The target was a contact-dependent growth inhibition system immunity protein from Methyloversatilis.

Target sequence: MNDDFPNLGEFLGCYFHQDWPCDDESAIAVVERYLREWPSDEVQVVVKEIGQLLEEAESEENLRTTVMKLGSYYEVGADGLTYRDWLKSVSDRLAAG

Starting minibinder sequence: MSKAQRRRQNLNTLKYKAEILVIRRYGKEGAEERIARLVEIAEELVDEYSVPEIVAIFRAIVQ

Backbone model:
């Protein structure tokens, strides 16, 4: 399962790592920093993988569990978002970059 | 954001990238030593090279 989303897992694990609140002010700031640092062709691979995850996932809990297993320490619900809405917003932002 | 803060951000990203690459290639056994070696390289390069450039070096080493 985790091998299905290798680039998304690298993004999540490297940028939403266990110490991420020390590095960035917000989840939005994390995403903006990633966009600033990486070329578009690599970012668009992450966009594709988010789309695949959103198509495959059967429930909000499945999304939450998968994102955590991919390496993210960001608690999306603490900001009043569902994982589905958050992932869509991230995908939209990265695609527009 | 200060230069020191950006440096710390970049080194944290590189540390976790090194961990991911090492574990995927070699597994968890002995990973701490391999990760530490990559982090030392990152510490030497991060003031002159971008995160993606250093990741490319990590990939060449881990390959």
């Amino acid at each position: 399962m985790n091998d299905d989303f290798p680039n998304l897992g690298e993004f999540l694990g490297c940028y939403f790592h266990q110490d991420w609140p020390c590095d960035d002010e917000s989840a939005i700031a994390v995403v903006e920093r990633y966009l600033r640092e990486w070329p578009s062709d690599e970012v668009q691979v992450v966009v594709k993988e988010i789309g695949q995850l959103l198509e495959e996932a059967e429930s909000e809990e499945n999304l939450r569990t998968t994102v955590m297993k991919l390496g993210s320490y960001y608690e999306v619900g603490a900001d009043g978002l569902t994982y589905r809405d958050w992932l869509k917003s991230v995908s939209d932002r990265l695609a527009a970059g | 954001m200060s230069k020191a803060q950006r440096r710390r951000q970049n080194l944290n990203t590189l540390k976790y990238k090194a961990e991911i690459l090492v574990i995927r290639r070699y597994g968890k056994e002995g990973a701490e030593e391999r990760i530490a070696r990559l982090v030392e390289i990152a510490e030497e390069l991060v003031d002159e090279y971008s995160v993606p450039e250093i990741v490319a070096i990590f990939r060449a080493i881990v390959q």

All structures and binding outcomes described here were predicted by computer rather than measured.

## Mutant 1: Ile20→Glu

Ile20, in the binder's first helix, rested against target Glu10 and Gly13. With glutamate in its place, the mutant ranked far lower than the starting design, which remained the current lead. No reliable bound arrangement emerged. The substitution probably failed because it replaced nonpolar packing with a negative charge beside the target's acidic Glu10.

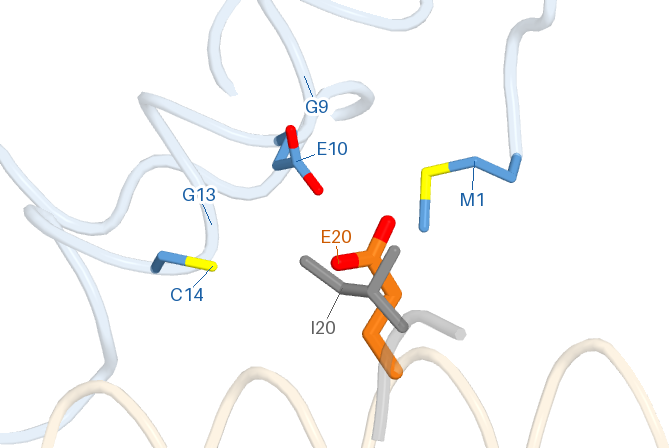
Ile20→Glu near target Glu10, Gly13 and Cys14, with the old side chain in gray, the new one in orange and target residues in blue. Here and below, any dashes link polar atoms that lie close in one sampled model; the discussion ignores those that don't recur across predictions.

## Mutant 2: Gln9→Glu and Lys17→Arg

Both substitutions lay in helix 1. Binder Gln9 hydrogen-bonded to target Asp24 and the Asp23 backbone, and leaned on Asp23 and Arg33. Binder Lys17 formed a salt bridge with target Glu10 and touched Cys14.

The pair ranked far lower and could not be placed on the target with confidence. Arginine preserved the positive charge at position 17, so a new acid facing the target's aspartates was the likelier problem, though this mutant could not separate the effects.

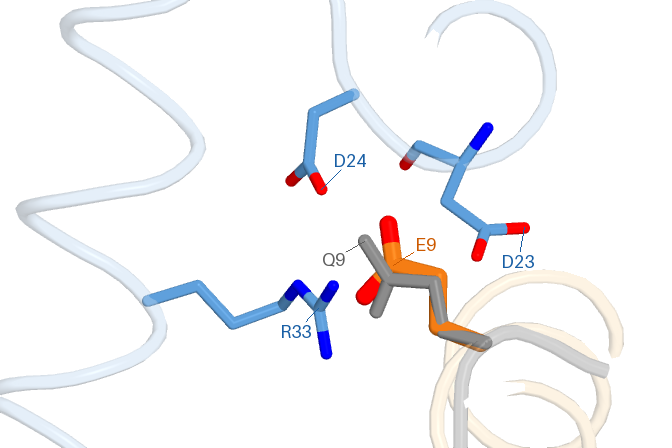
Gln9→Glu beside target Asp23, Asp24 and Arg33.

## Mutant 3: Tyr16→Leu and Leu21→Trp

In the binder's helix 1, Tyr16 lay against target His17 and hydrogen-bonded to Gln18 and Asp19, while binder Leu21 only grazed target Glu10. Changing both gave a much lower rank and an uncertain binding geometry. Leucine could not make the tyrosine's hydrogen bonds, and tryptophan added considerable bulk, but whether either difference caused the drop was unresolved.

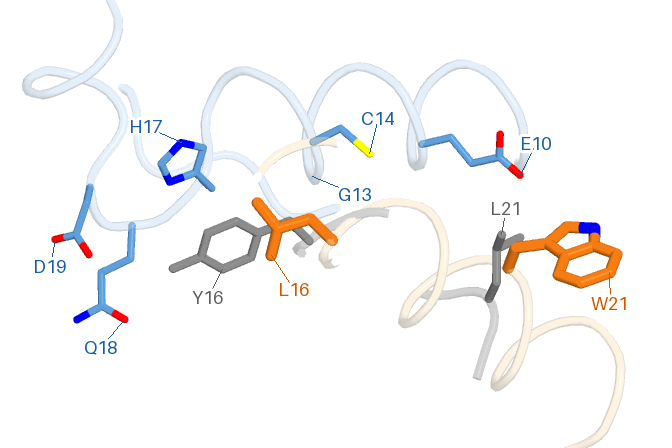
Tyr16→Leu and Leu21→Trp with target Glu10, His17, Gln18 and Asp19.

## Mutant 4: Arg24→Ile and Arg59→Glu

Binder Arg24 in helix 1 and Arg59 in helix 3 each formed a salt bridge with target Glu10. Arg24 also pressed against target Pro6 and Glu10 and hydrogen-bonded to the Pro6 backbone.

This mutant ranked far below the current lead, and no trustworthy pose was found. Together, the substitutions stripped positive partners from Glu10 and put an acid nearby, plausibly turning attraction into repulsion.

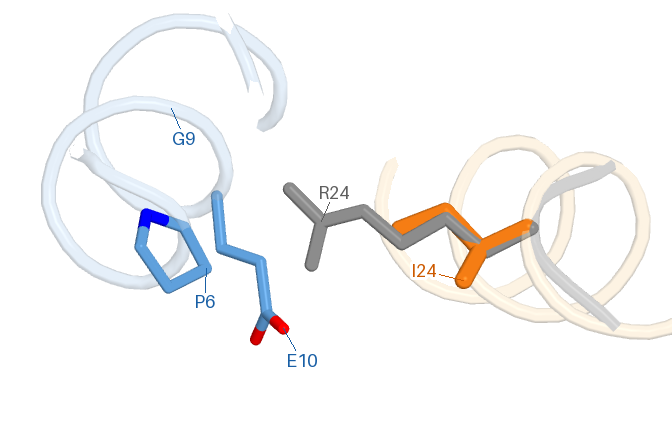
Arg24→Ile, laid onto the earlier design's pose, with target Pro6, Gly9 and Glu10.

## Mutant 5: Arg24→Val

Here binder Arg24, the partner of target Pro6 and Glu10, was replaced alone. The result ranked lower, leaving the starting design in the lead. Valine made no consistent contact with the target. It presumably lacked the reach, charge and hydrogen-bond donors that let arginine engage a backbone carbonyl and a carboxylate at once.

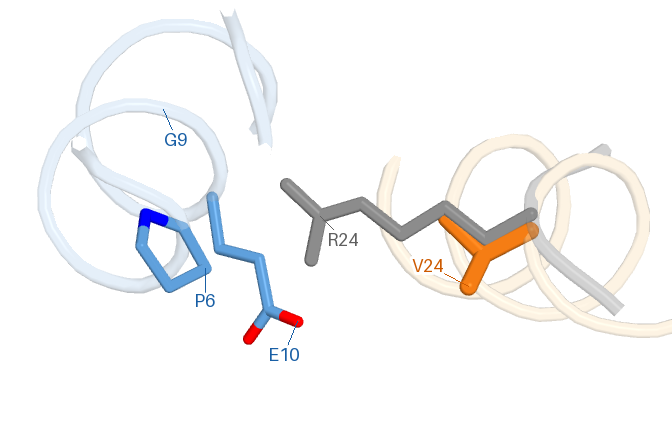
Arg24→Val near target Pro6, Gly9 and Glu10.

## Mutant 6: Lys17→Tyr

Tyrosine replaced binder Lys17, which had paired with target Glu10 and touched Cys14. The mutant ranked higher and became the current lead, so Tyr17 was carried forward.

The ring settled against target Glu10, Cys14, Tyr15 and Trp38, and this broad packing apparently outweighed the lost salt bridge. Elsewhere, binder Arg8 gained a salt bridge to target Asp23 and a hydrogen bond to the Cys22 backbone, and binder Thr13 reached target Cys14. Binder Tyr16 lost its hydrogen bond to target Asp19, and binder Ile20 its contact with target Gly13.

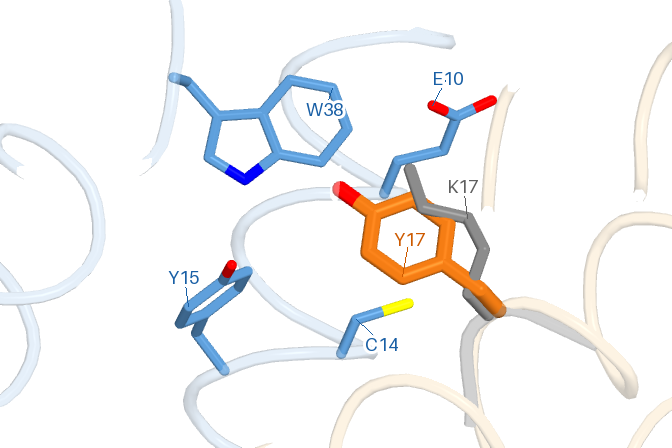
Lys17→Tyr among target Glu10, Cys14, Tyr15 and Trp38.

## Mutant 7: Tyr17→His

The binder's new Tyr17, spanning target Glu10, Cys14, Tyr15 and Trp38, was exchanged for another aromatic residue. Histidine ranked lower. It retained only Cys14 and Trp38, suggesting that the smaller, more polar ring covered the patch less well. Binder Arg8 also lost its links to target Cys22 and Asp23, and a new salt bridge from binder Arg59 to target Glu42 evidently did not compensate.

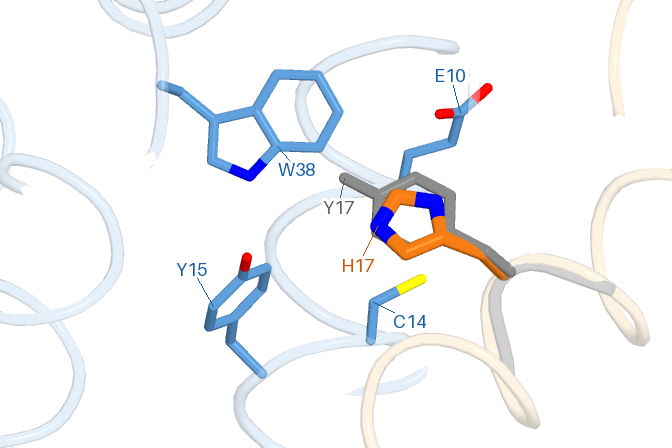
Tyr17→His with target Glu10, Cys14, Tyr15 and Trp38.

## Mutant 8: Asn12→His and Pro52→Ile

Binder Asn12 in helix 1 touched and hydrogen-bonded to target Asp23. Binder Pro52 in helix 3 sat against target Glu37, Trp38 and Pro39.

The combination ranked below the current lead. His12 kept the Asp23 interactions and added target His17, whereas Ile52 kept Trp38 and Pro39 but lost Glu37. A poorer fit at position 52 was one possible explanation, but neither substitution was isolated.

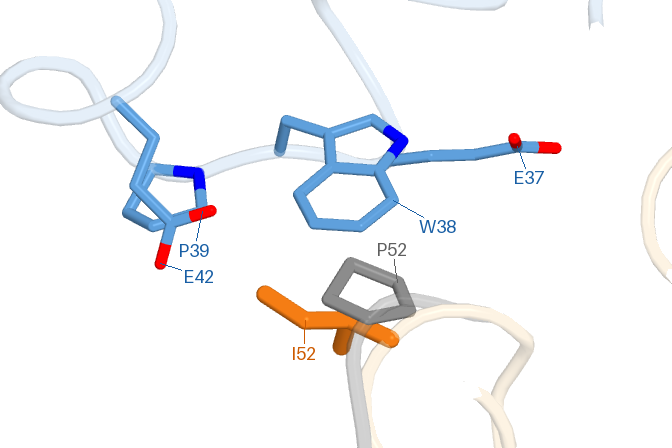
Pro52→Ile beside target Glu37, Trp38 and Pro39.

## Mutant 9: Arg8→Gln

Arg8, in the binder's helix 1, made a salt bridge with target Asp23 and a hydrogen bond to the Cys22 backbone. Glutamine left the rank essentially unchanged and was not kept. It made no lasting target contact, which suggested that the arginine's interactions, however attractive they looked, contributed little.

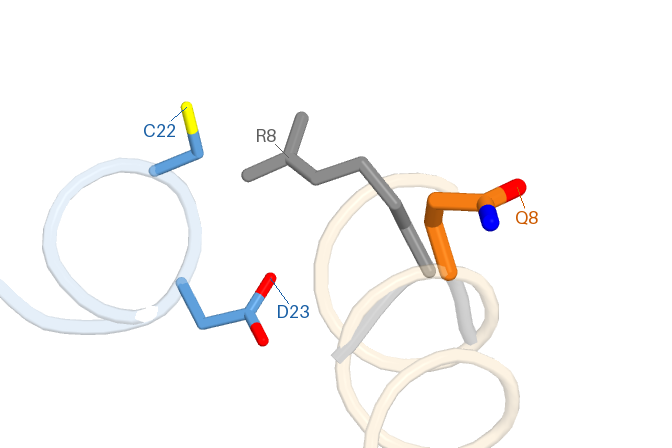
Arg8→Gln near target Cys22 and Asp23.

## Mutant 10: Pro52→Asn

This substitution changed only binder Pro52, which lay against target Glu37, Trp38 and Pro39. A lower rank followed. Asparagine touched just Trp38. Proline's compact, nonpolar ring probably matched this surface better than a flexible amide did, and its constrained backbone may have helped shape the start of helix 3.

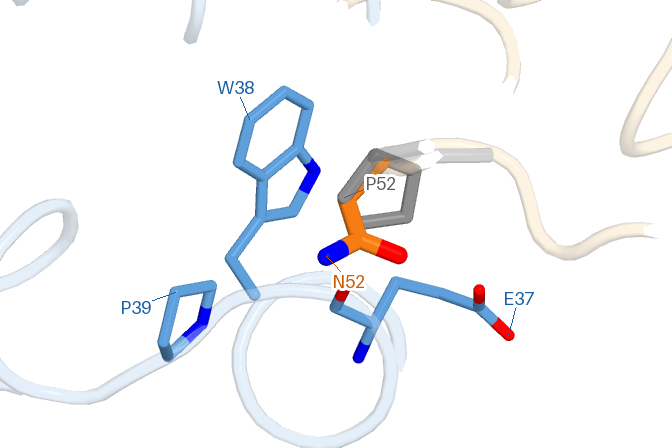
Pro52→Asn with target Glu37, Trp38 and Pro39.

## Mutant 11: Tyr17→Val

Valine took the place of binder Tyr17, whose ring contacted target Glu10, Cys14, Tyr15 and Trp38. The mutant ranked far lower. Val17 reached only Cys14, while binder Thr13 lost its packing against target Cys14 and binder Arg24 its packing against target Glu10. The short side chain probably left the patch poorly filled with nothing to compensate, and its branching near the backbone may also have suited the helix badly.

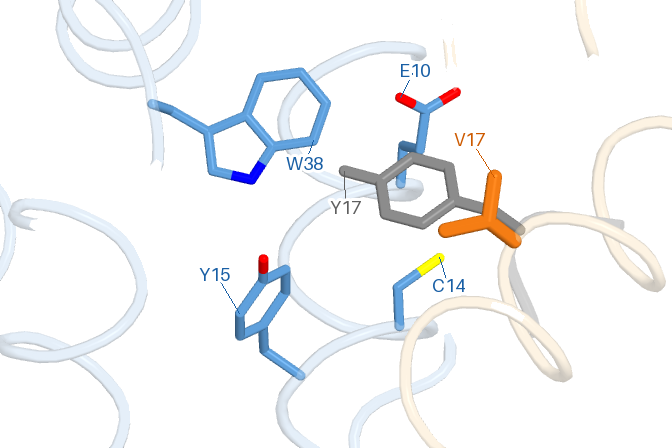
Tyr17→Val with target Glu10, Cys14, Tyr15 and Trp38.

## Mutant 12: Gln9→Glu

Binder Gln9 still touched target Arg33 and hydrogen-bonded to Asp24 and the Asp23 backbone. Glutamate, now introduced alone, ranked far lower and yielded no dependable complex. Because the side chains were nearly identical in shape, the likely cause was chemical: a hydrogen-bond donor had become a negative charge next to the target's aspartates. This substitution alone could have accounted for mutant 2.

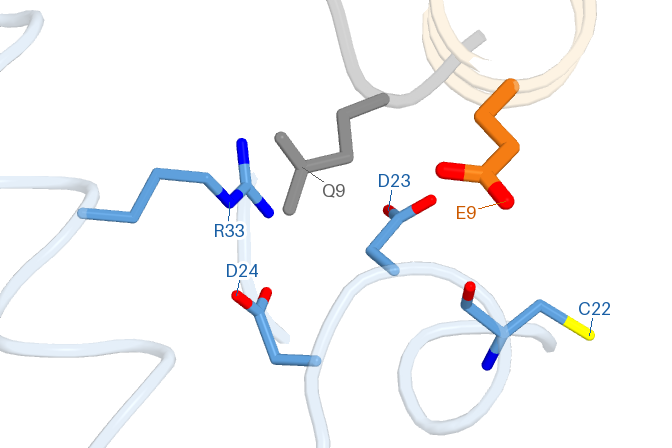
Gln9→Glu near target Cys22, Asp23, Asp24 and Arg33.

## Mutant 13: Arg24→Glu

The charge was reversed at binder Arg24, which bridged the target's Pro6 backbone and Glu10 side chain. This design ranked lower than the current lead. Glu24 lost those interactions and sat close to the like-charged Glu10, and binder Arg8 let go of target Cys22 and Asp23. Since neutral valine had also ranked lower, losing arginine probably mattered apart from any repulsion.

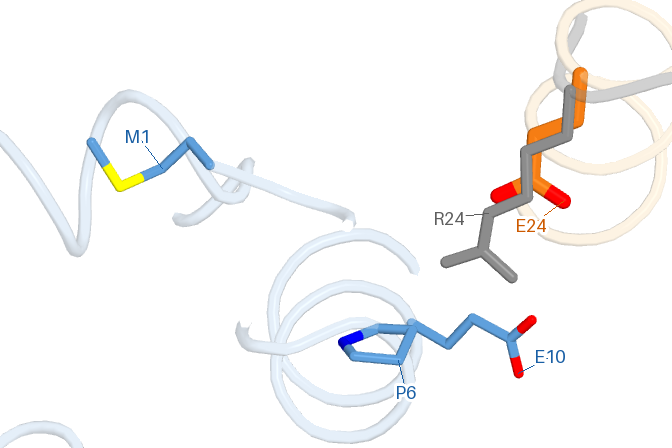
Arg24→Glu with target Met1, Pro6 and Glu10.

## Mutant 14: Tyr17→Ala and Leu21→Phe

These binder positions lay one helical turn apart. Tyr17 covered target Glu10, Cys14, Tyr15 and Trp38, while Leu21 scarcely reached Glu10. The mutant ranked about level with the current lead and was not adopted.

Ala17 merely brushed Cys14, but Phe21 now lay against Glu10. Binder Tyr16 traded target Cys14 for Gln18 and a hydrogen bond to Asp19. The new ring, the shifted contacts or alanine's preference for helices may have offset the missing tyrosine.

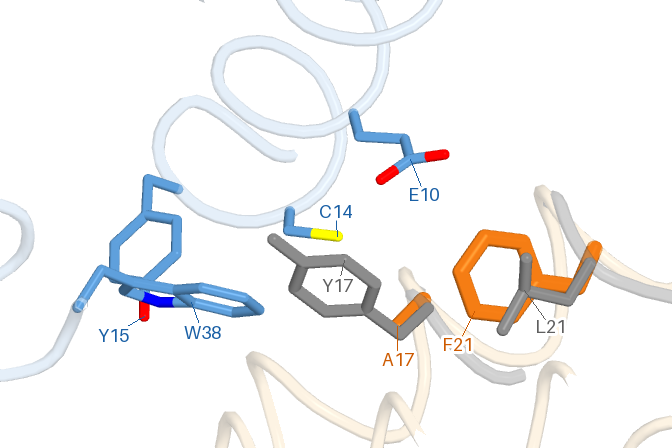
Tyr17→Ala and Leu21→Phe with target Glu10, Cys14, Tyr15 and Trp38.

## Mutant 15: Tyr16→Arg

In the current lead, binder Tyr16 rested on target Cys14 and His17. Arginine made no appreciable difference to the rank, and tyrosine stayed. Arg16 touched the same residues, so a long side chain apparently could supply this packing without an aromatic ring.

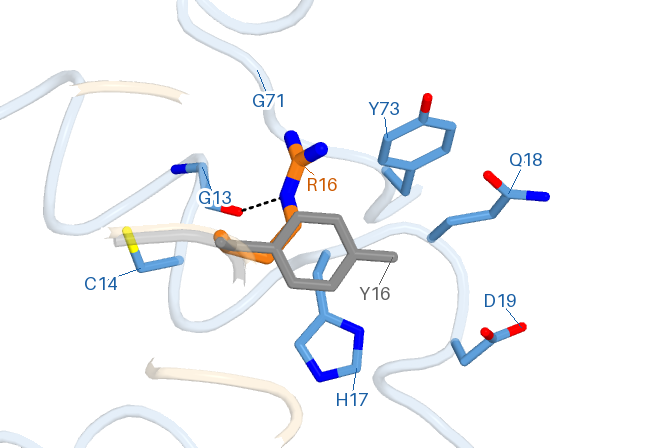
Tyr16→Arg near target Cys14, His17, Gln18 and Asp19.

## Mutant 16: Val39→Glu

Val39, in the binder's helix 2, had no persistent contact with the target. The glutamate mutant ranked about the same and was not retained. Glu39 likewise stayed clear of the target, suggesting that the earlier penalties for acids depended on where the charge was placed.

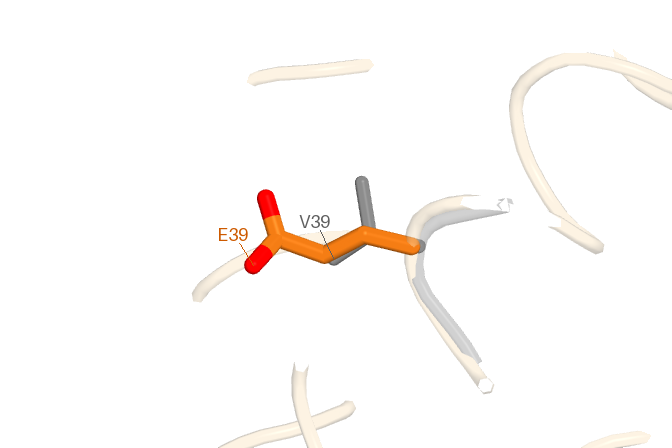
Val39→Glu, with no target residue close enough to be drawn.

## Mutant 17: Gln9→Arg and Val51→Thr

Binder Gln9 lay against target Asp23 and Arg33, hydrogen-bonding to Asp24 and the Asp23 backbone. Binder Val51, in helix 3, skimmed target Tyr15, Glu37 and Trp38. The pair ranked higher, and both substitutions passed into the current lead.

Arg9 kept the packing against Asp23 and Arg33, but lost the hydrogen bonds and approached the like charges of target Arg33 and Arg36. Thr51 remained at the margin, and binder Arg8 lost its hydrogen bond to target Cys22. These contacts did not explain the gain, and neither substitution could be credited alone.

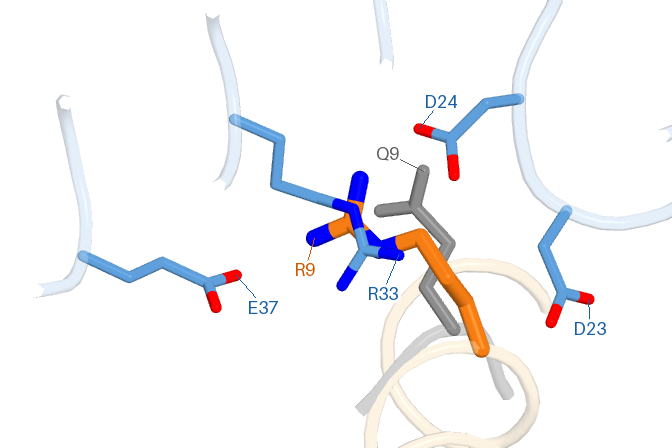
Gln9→Arg among target Asp23, Asp24, Arg33 and Glu37.

## Mutant 18: Leu21→Pro and Pro52→Gly

Binder Leu21 made only glancing contact with target Glu10, and binder Pro52 now sat against target Glu37 and Trp38. With both replaced, the design ranked far lower.

Pro21 had no stable target contact. Gly52 exchanged the ring's packing for a backbone-to-backbone hydrogen bond with Glu37. Binder Thr51 gained packing against target Trp38, while binder Arg24 lost its packing against Glu10. Proline may have distorted helix 1, glycine may have loosened helix 3, or both.

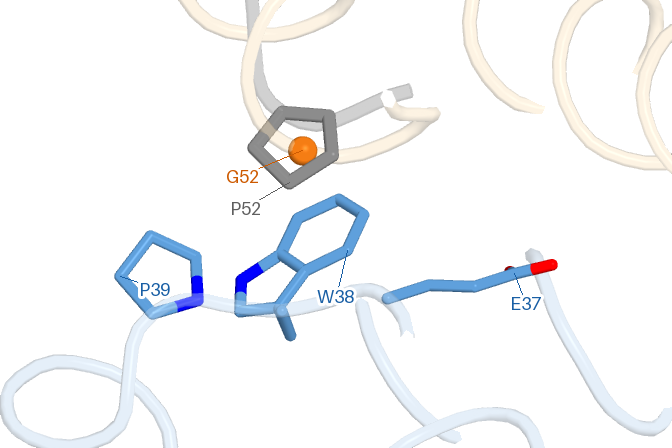
Pro52→Gly beside target Glu37, Trp38 and Pro39.

## Mutant 19: Tyr16→Glu and Ile23→Phe

In helix 1, binder Tyr16 touched target Cys14 and His17, whereas binder Ile23 had no regular partner on the target. The rank hardly moved, and the current lead was kept. Glu16 preserved the packing and Phe23 remained out of contact. Position 16 again seemed tolerant, which cast suspicion on Trp21 in mutant 3, although that mutant had a different parent.

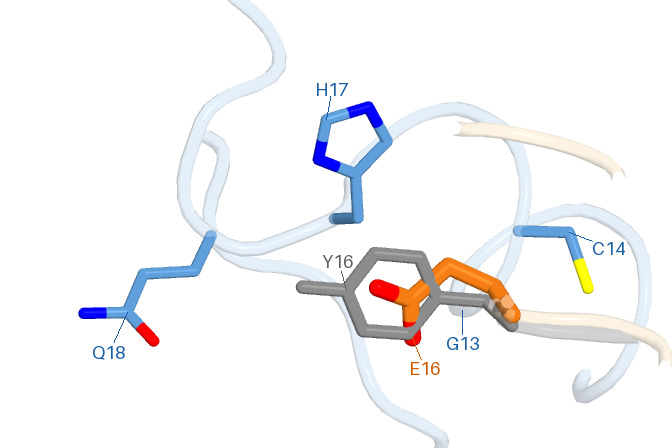
Tyr16→Glu with target Gly13, Cys14, His17 and Gln18.

## The resulting design

The best design overall carried Gln9→Arg, Lys17→Tyr and Val51→Thr. It ranked far higher than the starting design, and its interface was predicted with confidence.

Final sequence: MSKAQRRRRNLNTLKYYAEILVIRRYGKEGAEERIARLVEIAEELVDEYSTPEIVAIFRAIVQ

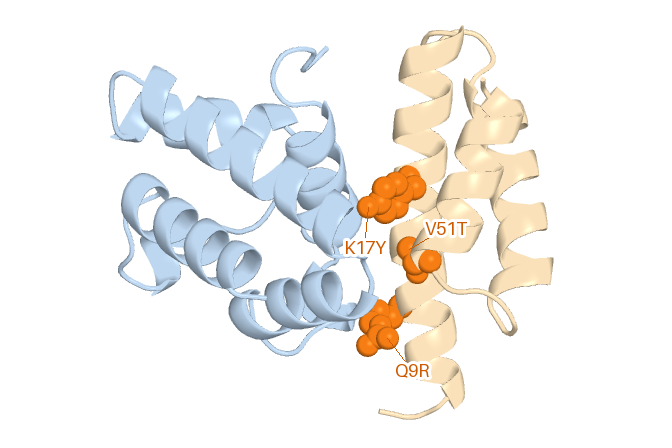
The whole final complex, with the target in pale blue, the binder in pale orange and the side chains that differ from the start as orange spheres.

## What this target wanted

The predictions favored positive charge around target Glu10, supplied by binder Arg24 and Arg59, with nonpolar Ile20 alongside. At binder position 17 they favored a large aromatic ring spanning target Glu10, Cys14, Tyr15 and Trp38, although alanine there combined with Phe21 did about as well. From helix 3, binder Pro52 and Val55 covered target Trp38, and every mutant lacking that proline ranked lower.

Near target Asp23 and Asp24, binder position 9 accepted glutamine or arginine, the latter ranking higher in combination with Thr51. Binder Asn12 and Thr13 supplied hydrogen bonds to target Asp23 and Arg33, respectively, though neither was tested alone. Binder positions 8, 16, 23 and 39 appeared more forgiving.

The predictions argued against acids at binder positions 9, 20 and 24, against trading Arg24 for a short nonpolar residue, and against shrinking Tyr17 without compensation. An acid at position 59 and proline or tryptophan at position 21 were also suspect, but appeared only in double mutants.